The target, an AsnC/Lrp transcription regulator ligand-binding domain protein from unclassified Theionarchaea: MIKVFVILRTDCPDIYECADKATHVPGVIRSVPLYGEGDIMIEMLVKDLRQLKVRNRLLRVNPLVKNTQTFICMDEVKE

The starting binder, a nanobody: QVQLQESGGGLVQPGGSLRLSCSASGSSINNYMMGWYRQALGKQRELVANIFNQGYTNYIDSVKGRFTISRDNAKNMVYLQMNSLKPEDTAVYFCNAQDTSDDATDDDGRYWGQGTQVTVSS

The two are predicted to dock like this:
């Protein structure tokens, strides 16, 4: 499994509601609202990059999600 | 593969109601996120509402409080209850399915119906 973090940039009036909505996407481990400009950090597990593409599309089905930025985690520091 | 067939469109006066149905065949919709989109004449197709396989929903602002999406996985059906209809709601309405399973691909995981016309006019 590959761990990824996805930053959602949103126009959500209630950021906690939007963060909760994101948890319905399969593989999402945590959905964490961030202080600042209405951003949400998503932690999720995917089996490969093909699945990541599908899961990222599903994160964007909420029309209040305006942008996503994906960070693919490397292995442990020592491997 | 899933095939989608919309029904329930028609002509209605402002303030009226319609219920659209989407019948799915070929596969169960259990692992699909289902949605309704609409396309008015001369405009781009836009999302109206969607519903995840667990029942969670999203709506665009212009229909929130007036439209309700629902699904019946056992009957392979999706519905859009449309209340307080306005002339601005006039469009062809399309049912959409997006595969959410672990095996889904972006190319093979999205399906559309043929559309049903909704016309709201005084």
């Amino acid at each position: 499994m590959i761990k990824v973090f996805v930053i959602l940039r949103t126009d959500c009036p209630d950021i906690y509601e939007c963060a909760d909505k994101a948890t319905h996407v399969p593989g999402v481990i945590r959905s964490v609202p961030l202080y600042g400009e209405g951003d949400i950090m998503i932690e999720m597990l995917v089996k490969d990059l093909r699945q990541l593409k599908v899961r990222n599309r599903l994160l964007r089905v909420n029309p209040l999600v305006k942008n996503t930025q994906t960070f693919i985690c490397m292995d442990e520091v020592k491997e | 593969q899933v095939q989608l067939q919309e029904s329930g469109g028609g002509l209605v006066q402002p303030g009226g109601s319609l219920r659209l149905s989407c019948s799915a065949s070929g596969s169960s919709i259990n692992n699909y996120m289902m949605g309704w989109y609409r396309q008015a004449l001369g405009k781009q197709r836009e999302l109206v509402a969607n519903i995840f396989n667990q029942g969670y929903t999203n709506y665009i602002d212009s229909v929130k409080g007036r439209f309700t999406i629902s699904r019946d996985n056992a009957k392979n059906m999706v519905y859009l209850q449309m209340n307080s209809l306005k002339p601005e709601d006039t469009a062809v309405y399309f049912c959409n399915a997006q595969d959410t399973s672990d095996d889904a691909t972006d190319d093979d995981g999205r399906y559309w119906g043929q559309g049903t016309q909704v016309t709201v006019s005084s």

The site combined a nonpolar patch (target Val25, Leu58, Val61 and Pro63) with His24 and basic residues such as Lys21, Arg55 and Arg57. The binder's CDR2 lay across target Lys21, His24 and Val61, while CDR3 reached target Leu58 and formed salt bridges with Lys47, Arg55 and Arg57. Numbering is sequential along each chain and follows no antibody scheme.

Each trial edited the parent, meaning the best design so far. All structures and binding outcomes here were computed, and none was measured.

## Trial 1: D102N

Binder Asp102, in CDR3, formed a salt bridge with target Arg55, and its backbone hydrogen-bonded to target Lys47 and Gln51. With neutral asparagine in its place, the design ranked about the same, and the parent was kept. The variant could not be placed reliably, but the tie suggested that this charge was dispensable.

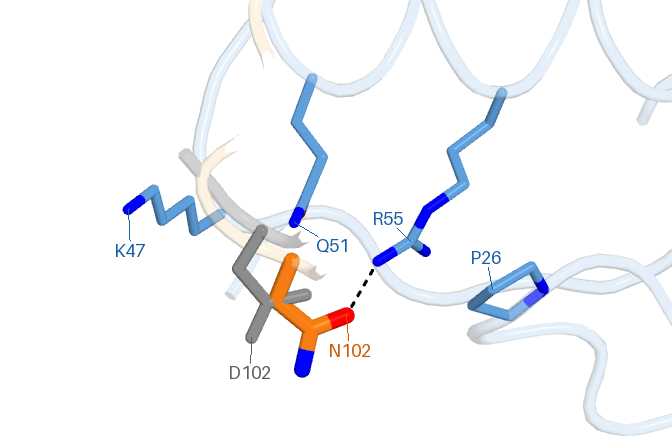
D102N near target Pro26, Lys47, Gln51 and Arg55, with the old side chain gray, the new one orange and target residues blue. Here and below, any dashes link polar atoms that lie close in one sampled model; some don't hold up in repeat predictions, and the text doesn't count them.

## Trial 2: Y56L

In CDR2, binder Tyr56 rested against target Lys21 and His24. Leucine there ranked better, and Y56L entered the parent. Leu56 met the same residues, although binder Phe52 lost its contact with target His24. A compact nonpolar side chain may have fitted more comfortably, but the contacts alone did not explain the gain.

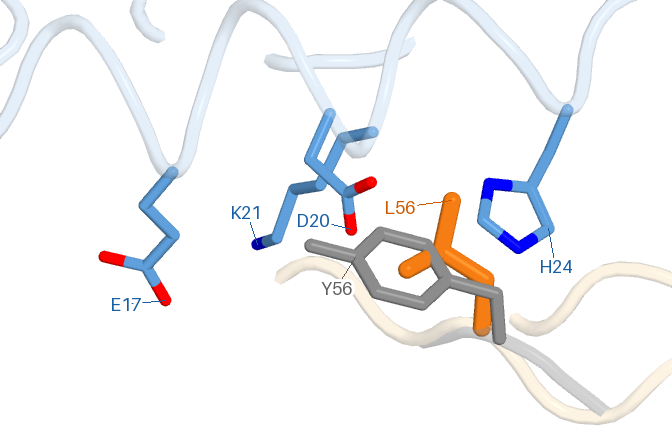
Y56L beside target Glu17, Asp20, Lys21 and His24.

## Trial 3: R110A

Binder Arg110, in CDR3, lay against target Arg57 although both were positively charged. Cutting it back to alanine ranked worse and left the binding geometry uncertain. The long side chain may have contributed packing or loop support that outweighed any repulsion.

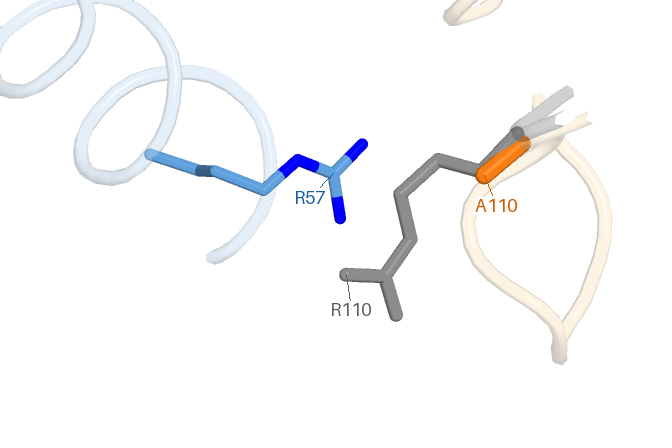
R110A next to target Arg57.

## Trial 4: A104G

This edit removed the methyl group of binder Ala104, a CDR3 residue that only grazed target Arg50 and Val54. The variant ranked worse, with no dependable model of its contacts. Glycine allows more backbone conformations, so the cost may have come from a looser loop.

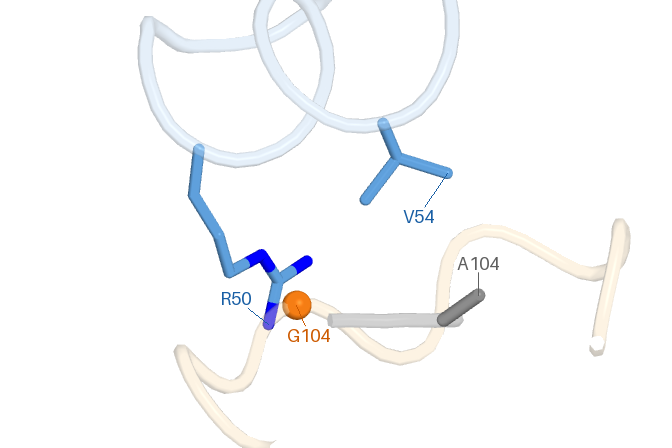
A104G laid onto the parent's pose, with target Arg50 and Val54.

## Trial 5: L56R

Arginine replaced binder Leu56, which sat against target Lys21 and His24. The design ranked far worse. Its placement on the target was unclear, but a likely cause was the arrival of a positive charge beside that lysine, in a spot that had accepted uncharged tyrosine and leucine.

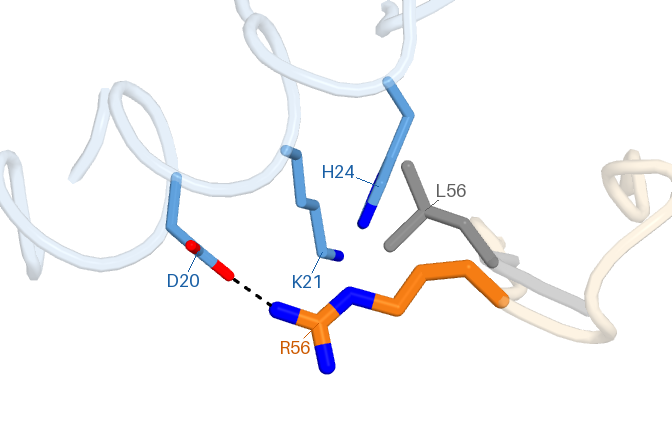
L56R with target Asp20, Lys21 and His24.

## Trial 6: R110K

Binder Arg110, still alongside target Arg57, was changed to lysine, preserving its charge. Lysine ranked worse and yielded no trustworthy pose. Together with the alanine result, this pointed to something particular to arginine, perhaps its flat guanidinium group, which can stack against another arginine.

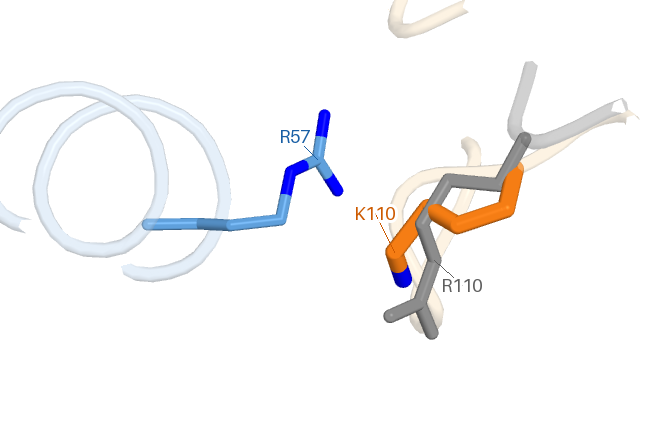
R110K beside target Arg57.

## Trial 7: F52Y

Binder Phe52, in CDR2, touched target Val25 and Val61, and this edit added a hydroxyl to its ring. The result ranked better and became the parent, now carrying Y56L and F52Y.

Tyr52 kept target Val61 and met Lys21 instead of Val25. Nearby, binder Gln54 moved its hydrogen bond from the backbone of target His24 to the side chain. The hydroxyl showed no hydrogen bond to the target, so the benefit may have come from a small resettling of CDR2.

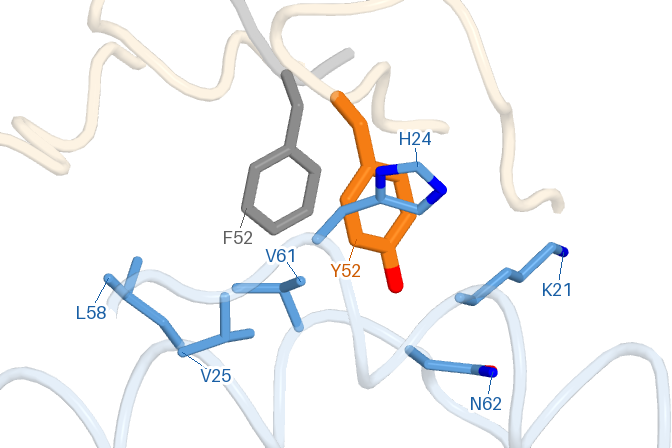
F52Y among target Lys21, His24, Val25, Leu58, Val61 and Asn62.

## Trial 8: Y52A

Binder Tyr52, spanning target Lys21 and Val61, was reduced to alanine. This ranked far worse than the parent. No reliable complex emerged, but a methyl group presumably could not fill the space the ring had occupied.

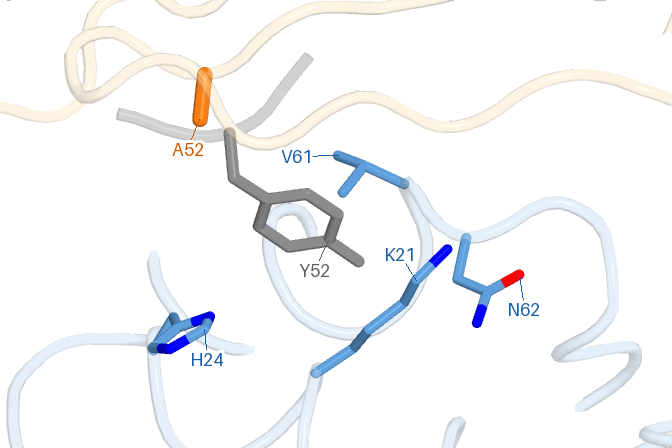
Y52A with target Lys21, His24, Val61 and Asn62.

## Trial 9: G109Y

In CDR3, binder Gly109 made only glancing contact with target Arg57. A tyrosine there ranked worse. Tyr109 leaned on that arginine and hydrogen-bonded to it, but binder Arg110 lost its own packing against it. The new contacts may have displaced a more useful one, a reason to inspect the neighbors of any edit.

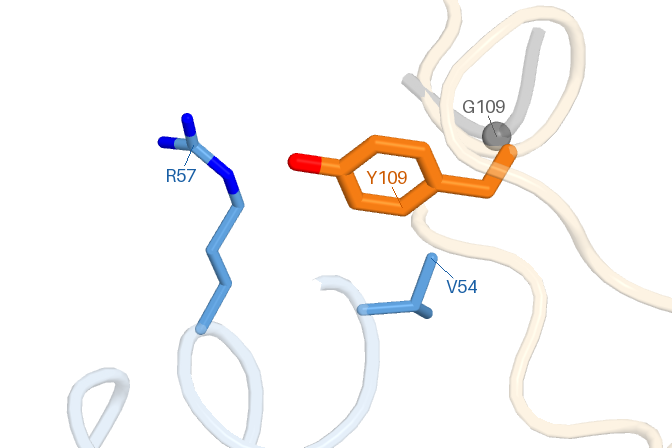
G109Y near target Val54 and Arg57.

## Trial 10: Y52N

Asparagine, small and polar, took the place of binder Tyr52 against target Lys21 and Val61. The variant ranked far worse, and its contacts could not be read with confidence. Hydrogen-bonding ability was apparently no substitute for a broad aromatic surface.

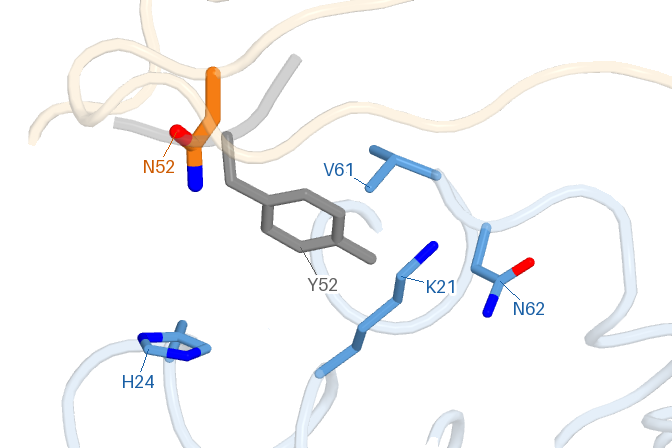
Y52N beside target Lys21, His24, Val61 and Asn62.

## Trial 11: T100F

Binder Thr100, in CDR3, contacted target Pro26 and Leu58 in the parent. The much larger phenylalanine ranked better, and T100F was carried forward with Y56L and F52Y. Phe100 gave up target Pro26, kept Leu58 and reached His24, Val25 and Val61. Its ring probably buried more of the nonpolar patch than threonine could.

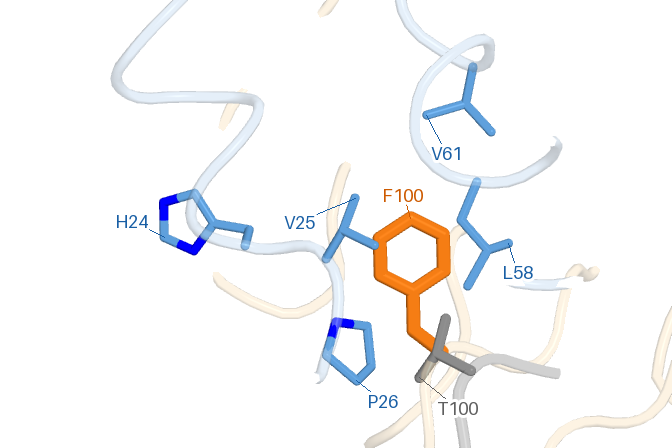
T100F among target His24, Val25, Pro26, Leu58 and Val61.

## Trial 12: Y52A

In the new parent, binder Tyr52 lay against target Lys21, His24 and Val61. Alanine, tried in this setting, again ranked far worse and gave no clear binding arrangement. Binder Phe100 apparently could not stand in for the missing ring, even though their contacts overlapped.

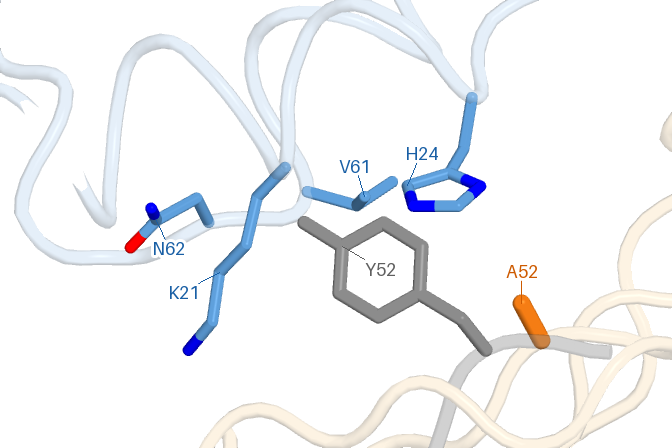
Y52A near target Lys21, His24, Val61 and Asn62.

## Trial 13: S101Q

Binder Ser101, in CDR3, just brushed target Pro26. Lengthening it to glutamine produced a design that ranked worse. Gln101 still made only faint contact with the proline. The backbone of binder Asp108 gained a hydrogen bond to target Arg57, but binder Phe100 lost target Val61, and binder Asp102 lost its backbone bond to target Gln51. The larger residue seemed to disturb the loop while adding little itself.

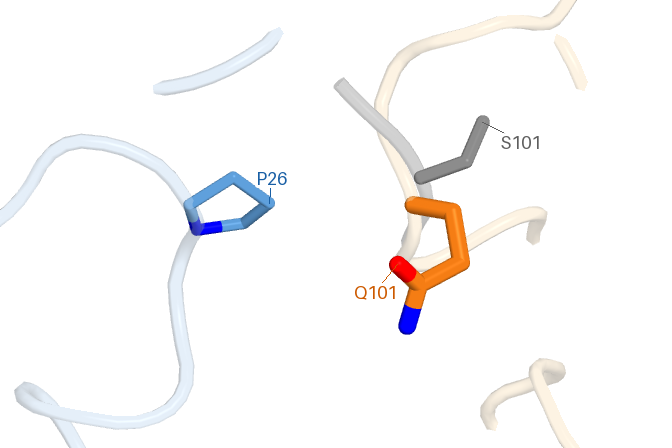
S101Q next to target Pro26.

## Trial 14: Q54S

Binder Gln54, in CDR2, both touched and hydrogen-bonded to target His24. The shorter serine ranked level with the parent and was not adopted. Ser54 preserved both interactions, which probably explained the tie, while binder Asp102 lost its salt bridge to target Arg55 at no evident cost.

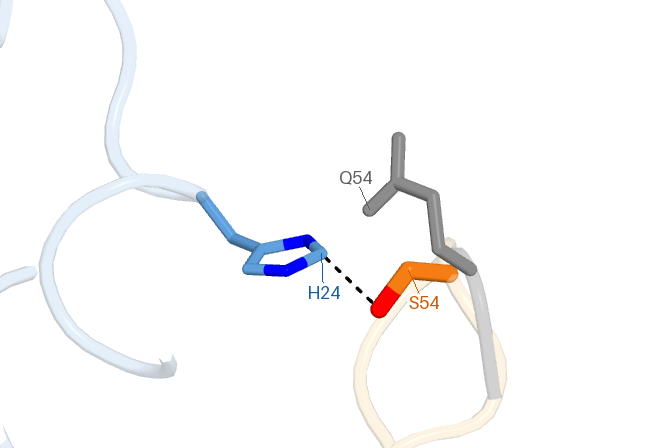
Q54S beside target His24.

## Trial 15: G109A

Binder Gly109 had no consistent target contact in this parent. Changing it to alanine left the ranking essentially unchanged, so glycine stayed. Ala109 skimmed target Arg57, binder Tyr52 lost target His24, and binder Asp102 traded its salt bridge with target Arg55 for a backbone hydrogen bond. The position seemed to accommodate a methyl group more easily than a tyrosine ring.

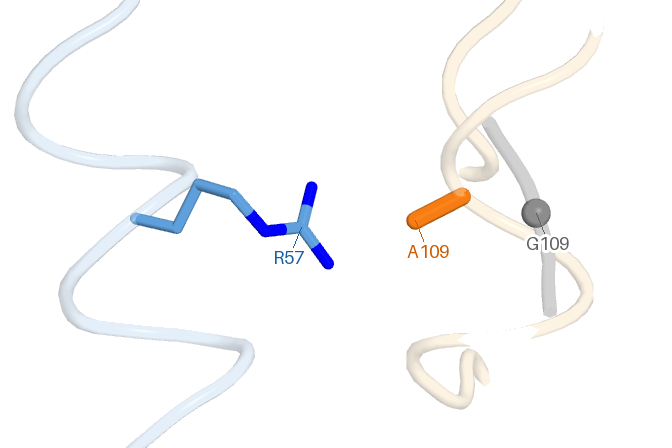
G109A with target Arg57.

## Trial 16: D102N

Binder Asp102 now paired with target Arg55 and hydrogen-bonded through its backbone to target Gln51. Asparagine once more ranked about the same, and the parent stood. Asn102 made only light contact with target Pro26, Gly27, Gln51 and Arg55. The salt bridge apparently added little, as often happens when water competes for charged groups.

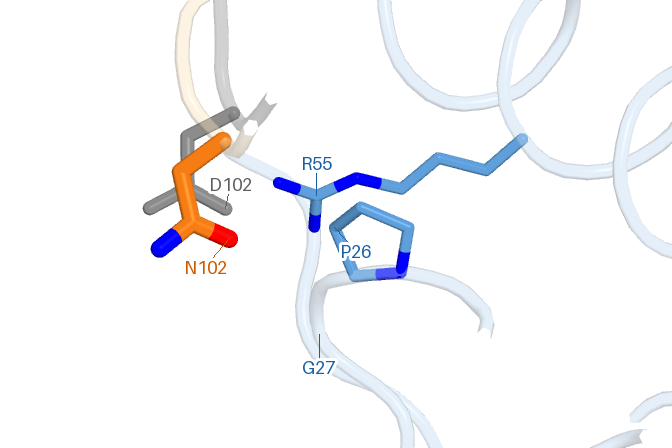
D102N near target Pro26, Gly27 and Arg55.

## Trial 17: Y52L

Leucine, nonpolar and branched, replaced binder Tyr52 against target Lys21, His24 and Val61. It ranked worse, and tyrosine was retained.

The binder shifted, with Leu52 scarcely reaching target Leu58 and Val61. Binder Gln54 and Phe100 both lost target His24, although Phe100 picked up target Arg57 and binder Asp102 gained a hydrogen bond to target Gln51. The tyrosine ring probably helped to seat both loops, which nonpolar character alone could not do.

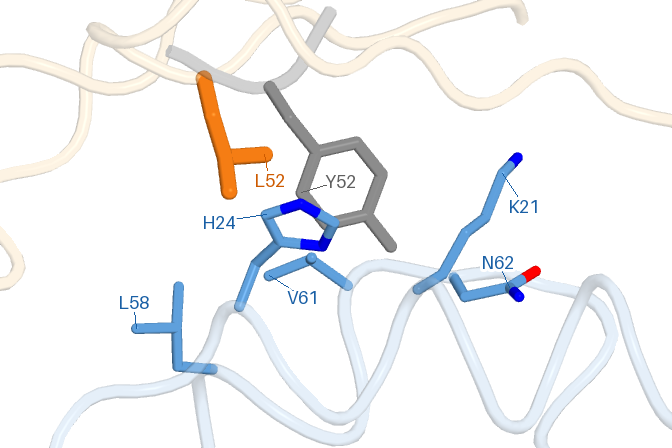
Y52L among target Lys21, His24, Leu58, Val61 and Asn62.

## The final design and what the predictions favored

The best design combined Y56L, F52Y and T100F. It ranked far better than the start, and its interface was predicted with moderate confidence.

Its sequence: QVQLQESGGGLVQPGGSLRLSCSASGSSINNYMMGWYRQALGKQRELVANIYNQGLTNYIDSVKGRFTISRDNAKNMVYLQMNSLKPEDTAVYFCNAQDFSDDATDDDGRYWGQGTQVTVSS

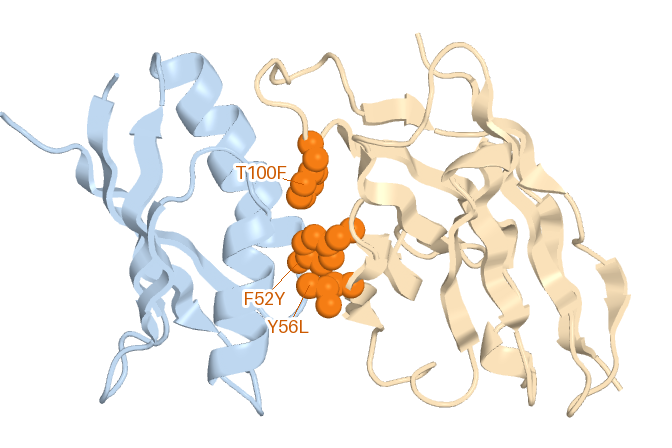
The whole final complex, with the target pale blue, the binder pale orange and the side chains changed by F52Y, Y56L and T100F as orange spheres.

The predictions favored aromatic rings over the target surface around His24 and Val61: tyrosine at binder position 52 and phenylalanine at 100. Beside target Lys21, they preferred a compact, uncharged leucine at binder position 56. Binder position 54 accepted either glutamine or serine as a hydrogen-bond partner for target His24, and 102 accepted aspartate or asparagine. At binder position 110, arginine was preferred despite the like charge of target Arg57. Binder Met33, Leu47, Asn50, Thr57, Asn58, Gln98 and Asp106 also made contacts, but their preferences went untested.

Above all, the predictions argued against losing the ring at binder position 52 or placing arginine at 56. In CDR3, they also disfavored glycine at 104, glutamine at 101 and tyrosine at 109. Added bulk was rewarded where it covered the target's nonpolar patch, while the lightly touching loop positions gained nothing from the edits tried.